Mutating a helical minibinder against a Fusarium protein

The starting design was a 63-residue minibinder that laid two helices against its target, an azaphilone pigments biosynthesis cluster protein L N-terminal domain-containing protein from Fusarium. All structures and binding effects described here were computed, not measured.

Target sequence, possibly a single domain: MEALGVASSVVAVIDLSAKVLSLCFQYSREVKNARDDIERLRKEVAAFQATTEELESLVEGSRGKDLKASRRLVYAIEVGHSTLGKLAQELQPSTGRKTMSRLGVRALKWPFEREDIERAIQNLARCRDNVSLALNIDGM

Starting binder: MSSSSSSSSRRRRRADRLAIASAVDQFEQFLDEEGDDYSDEEKRRLFKEELAYQLRLFREAAQ

On the binder's first helix, R10, R11, R14 and R17 formed salt bridges with an acidic target patch comprising D15, E53, E56 and E60. On its second helix, L57, F58 and A61 rested against the target helix running from A18 to Q26.

The first variant was R11→Q/D37→E/Y38→L. R11 had paired with target E53 and D37 with target K98, while Y38, in the binder's loop, had no regular partner. The variant scored far below the start, with no reliable placement on the target. Losing the charge at position 11 may have contributed.

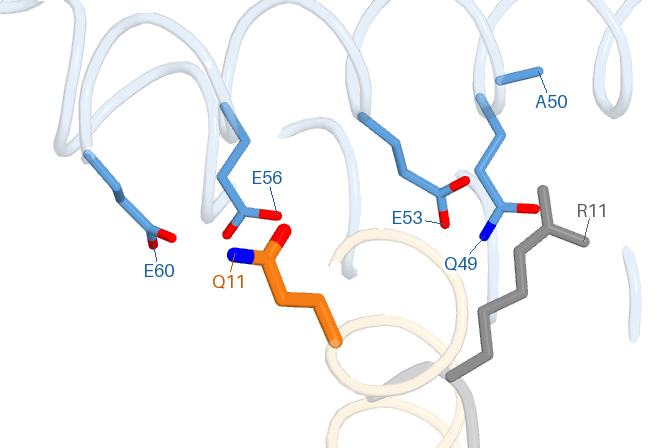
R11→Q overlaid on the earlier pose near target E53 and E56, with the old side chain gray, the new one orange and target residues blue. Each close-up shows one of several predicted models, with close polar atoms joined by dashes; the description keeps to bonds found in a majority of the models.

L18→Y/Q26→F/F30→N altered the first helix, where L18 lay against target D15, F30 met target M100, and Q26 grazed the target loop around T95. The modelled interaction became much weaker, and no clear pose emerged. Crowding by the larger rings or loss of F30's nonpolar surface could be responsible.

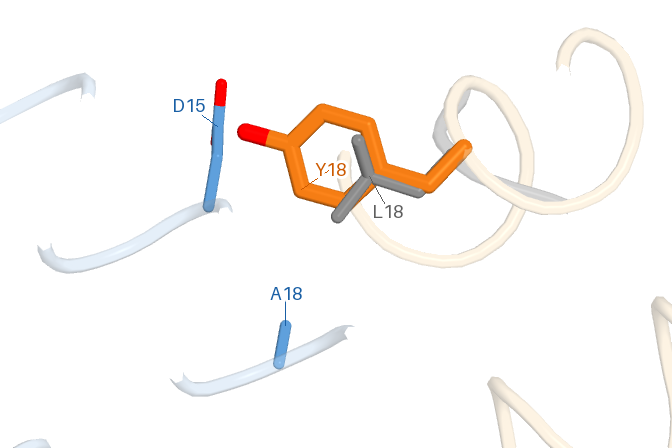
L18→Y overlaid on the earlier pose beside target D15 and A18.

On the second helix, L46→I/Y53→W/F58→L replaced residues that respectively touched target L103, hydrogen-bonded to target Q26 and E30, and covered target A18, K19 and S22. The set was predicted to be very harmful. Its placement was uncertain, so contacts could not identify the cause.

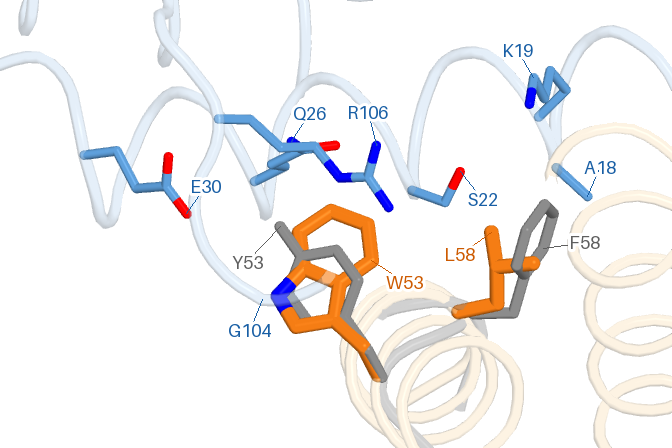
Y53→W/F58→L overlaid on the earlier pose near target K19, S22, Q26 and E30.

L46→I/R56→E repeated the mutation beside target L103 and replaced an arginine lying close to the positively charged target R29. The pair was predicted to stabilize the complex and became the running best. Binder E56 formed a salt bridge with R29, whereas I46 lost steady contact, and bonds to target T95, K98 and R106 disappeared elsewhere. Turning repulsion into attraction probably outweighed these losses.

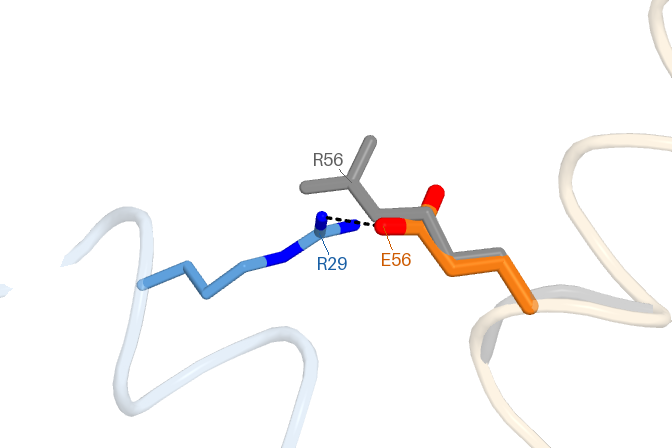
R56→E beside target R29.

S22→M/D25→E/Q26→M changed the middle of the first helix, where S22 and D25 had no lasting contacts and Q26 only brushed target Q92. This variant scored above the running best and replaced it, keeping the earlier pair of mutations. M22 packed against target K19, E25 formed a salt bridge with K19 and a hydrogen bond with Q92, and M26 lay on target P93 and T95. Binder Q29 and E33 also gained contacts with T95. The longer side chains apparently spanned a gap that the shorter ones could not.

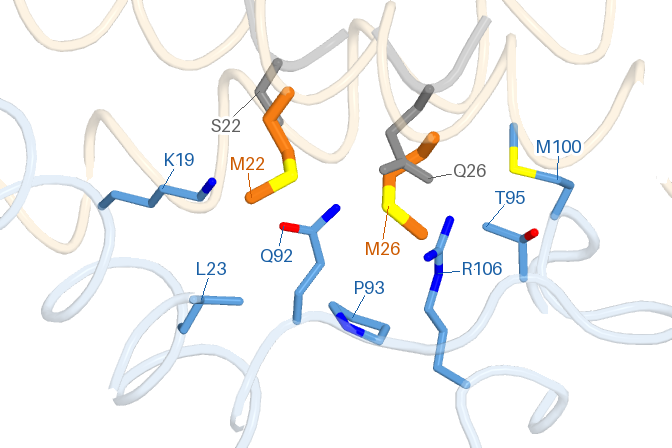
S22→M/Q26→M near target K19, P93 and T95.

In R14→W/E49→A, the outgoing arginine had packed against target I14 and bridged target D15 and E56, while E49 scarcely reached target R102. The modelled interaction weakened greatly, leaving no dependable pose. A bulky, neutral ring was probably ill suited to a site between two carboxylates.

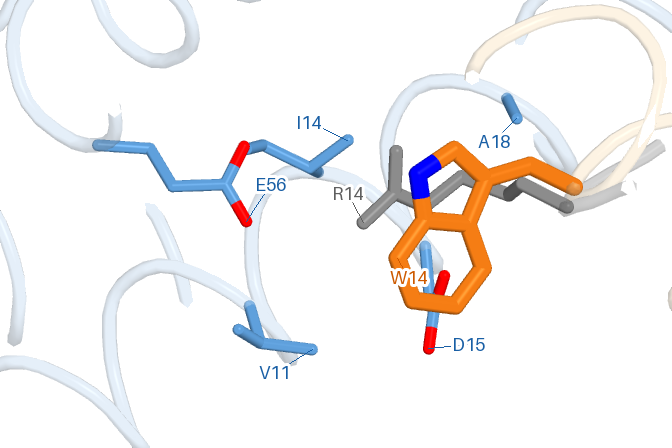
R14→W near target I14, D15 and E56.

R11→K/Q29→K/F58→Y affected a salt bridge to target E53, a hydrogen bond to target T95 and packing against target K19 and S22. It was predicted to destabilize the complex. Y58 preserved the packing, but both lysines made only glancing contacts, suggesting that the lost polar bonds mattered.

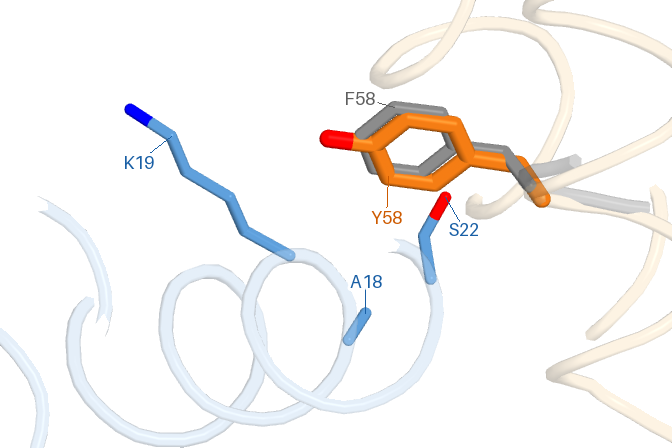
F58→Y beside target A18, K19 and S22.

R11→K/F58→Y made two of the same mutations, leaving Q29 beside target T95. It scored far below the running best. K11 did pair with target E53, but binder R14 switched to E53 from target D15 and E56, and binder R10 also lost E56. This disturbed charge network may explain the drop, though why omitting Q29→K made matters worse was unclear.

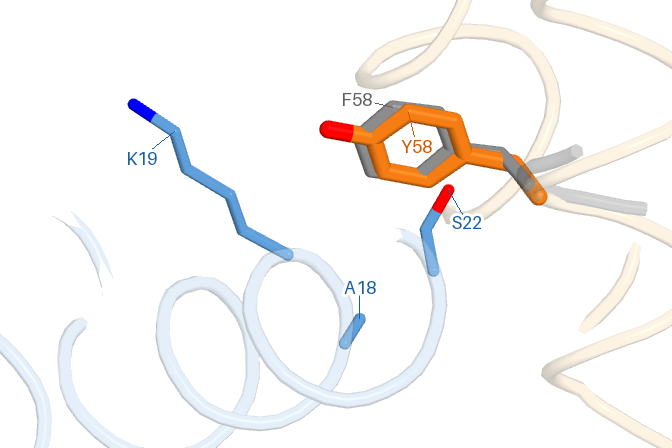
F58→Y with target A18, K19 and S22.

E49→G/F58→I removed a slight contact with target R102 and the ring covering target K19 and S22. The predicted harm was large, and the binder could not be placed reliably. Glycine may have loosened the helix, and isoleucine may have substituted poorly for a flat ring.

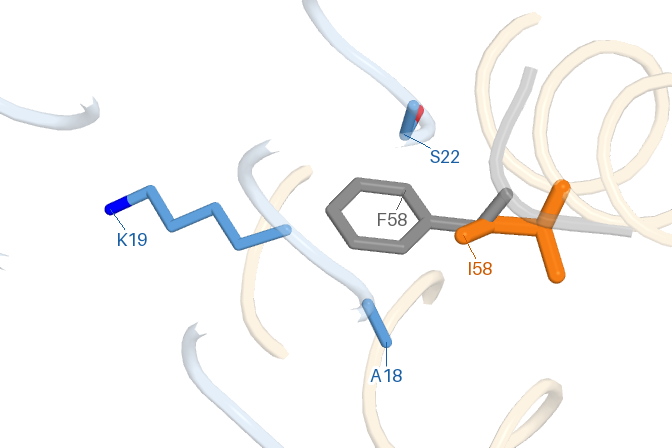
F58→I near target A18, K19 and S22.

I20→T/Q29→K/F58→Y combined a position without steady target contact with those facing target T95, K19 and S22. Together they were predicted to be harmless, but were not kept. T20 remained unengaged, K29 lost the T95 bond and Y58 packed as phenylalanine had, while binder M26 and Y53 gained target M100 and E30, respectively. Tyrosine thus seemed tolerable, casting suspicion on R11→K in the earlier variants.

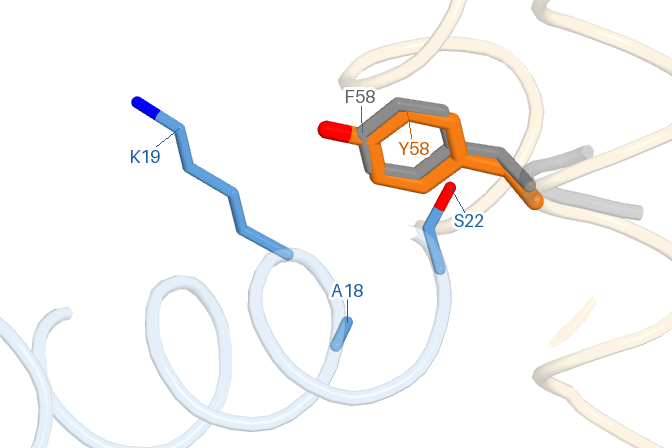
F58→Y facing target A18, K19 and S22.

R11→A/E50→M/F58→E replaced the salt-bridge partners of target E53 and R106, along with the ring over target K19 and S22. It was predicted to destabilize the complex severely. No convincing pose remained, plausibly because charge pairing and aromatic packing were lost together.

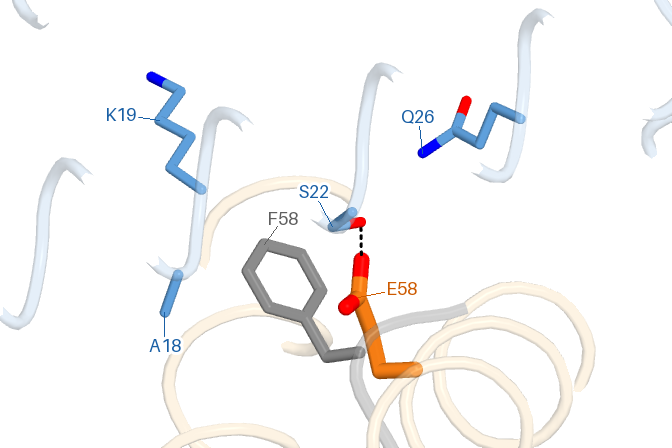
F58→E near target K19, S22 and Q26.

In R45→F/E50→P/F58→V, R45 had faced the like charge of target R102, E50 had paired with target R106, and F58 had covered target K19 and S22. The variant scored far lower and lacked a settled pose. Proline within a helix, or loss of the ring at 58, could have overwhelmed any relief of repulsion.

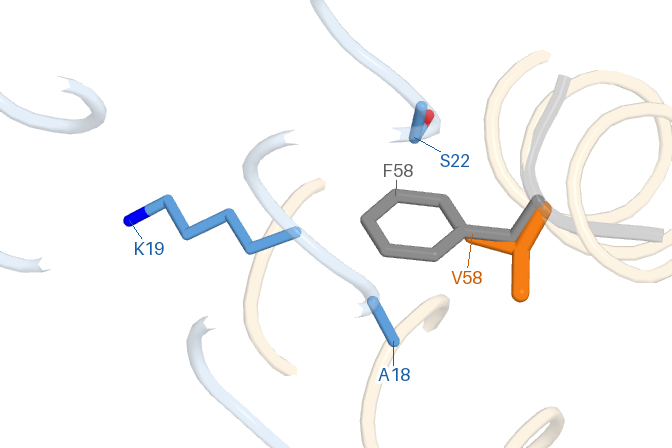
F58→V near target A18, K19 and S22.

R11→K/L57→F/F58→Y revisited positions 11 and 58 and also enlarged the leucine resting on target F25 and Q26. The modelled interaction got weaker. K11 retained the bridge to target E53, and F57 and Y58 additionally reached target R29 and A18, but binder Y53 lost its hydrogen bond to target Q26. The added packing seemingly did not offset that loss or the lysine substitution.

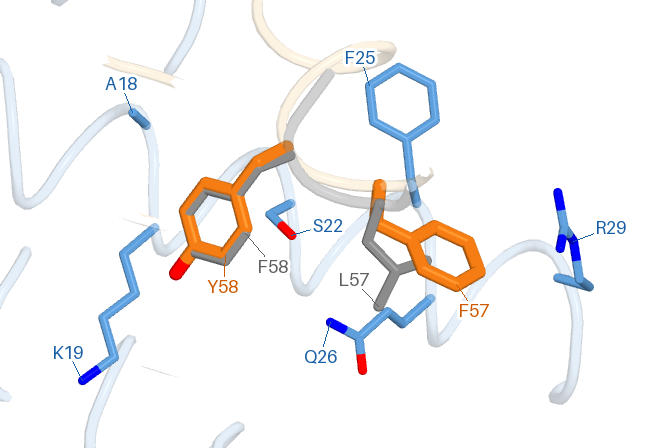
L57→F/F58→Y along target A18, S22, F25 and R29.

R17→H/E56→D changed the binder's salt-bridge partners for target D15 and R29. This pair was predicted to be very harmful. D56 still paired with R29, but H17 made no steady contact, and some contacts with target T95 vanished. Histidine, shorter than arginine and mostly neutral, was the likelier cause.

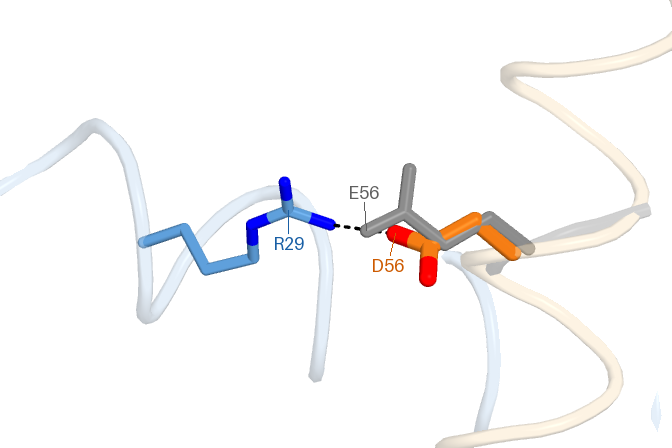
E56→D beside target R29.

E33→D/L57→F shortened a residue hydrogen-bonded to target T95 and the G96 backbone, and enlarged the one against target F25 and Q26. It scored about level with the running best and was not carried forward. D33 lost its bonds, while F57 added target R29, so losses and gains may have cancelled.

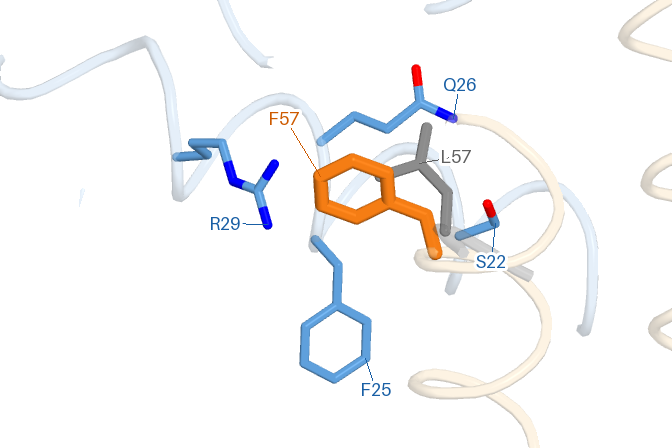
L57→F near target F25, Q26 and R29.

R11→L/F27→L exchanged the partner of target E53 and a phenylalanine with no regular target contact. The variant scored below the running best. L11 hardly reached E53, L27 stayed unengaged, and binder R14 picked up a bridge to E53. That substitute pairing may not have compensated for the missing arginine, although contacts around target T95 also shifted.

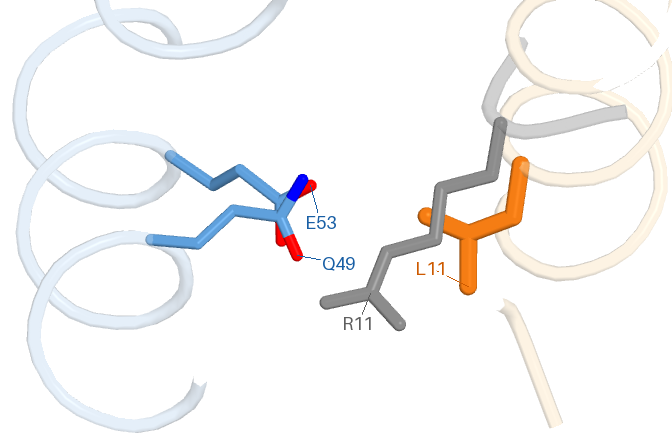
R11→L beside target Q49 and E53.

The best design overall carried S22→M/D25→E/Q26→M/L46→I/R56→E. It scored far above the start, and its interface was predicted with confidence.

Final binder: MSSSSSSSSRRRRRADRLAIAMAVEMFEQFLDEEGDDYSDEEKRRIFKEELAYQLELFREAAQ

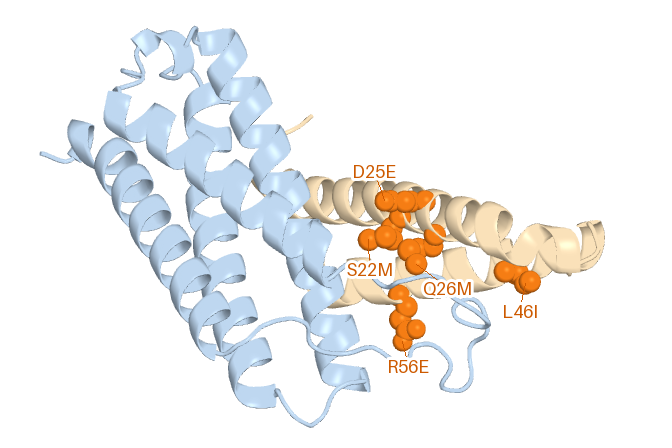
The final complex, with the target pale blue, the binder pale orange and the mutated side chains as orange spheres.

For this target, the predictions favored arginines at binder positions 10, 11, 14 and 17 against the acidic patch, and glutamates at 25, 50 and 56 opposite target K19, R106 and R29. They also favored methionines at binder positions 22 and 26, long enough to reach target K19 and the loop at P93 and T95. Along the target helix, they preferred an aromatic ring at binder position 58 and accepted leucine or phenylalanine at 57.

Because mutations came in groups, these individual assignments remain inferences. On that basis, the predictions argued against replacing the interface arginines of the first helix, even with lysine at 11, placing a positive charge beside target R29, putting an aliphatic or acidic residue at 58, or introducing glycine or proline into the second helix.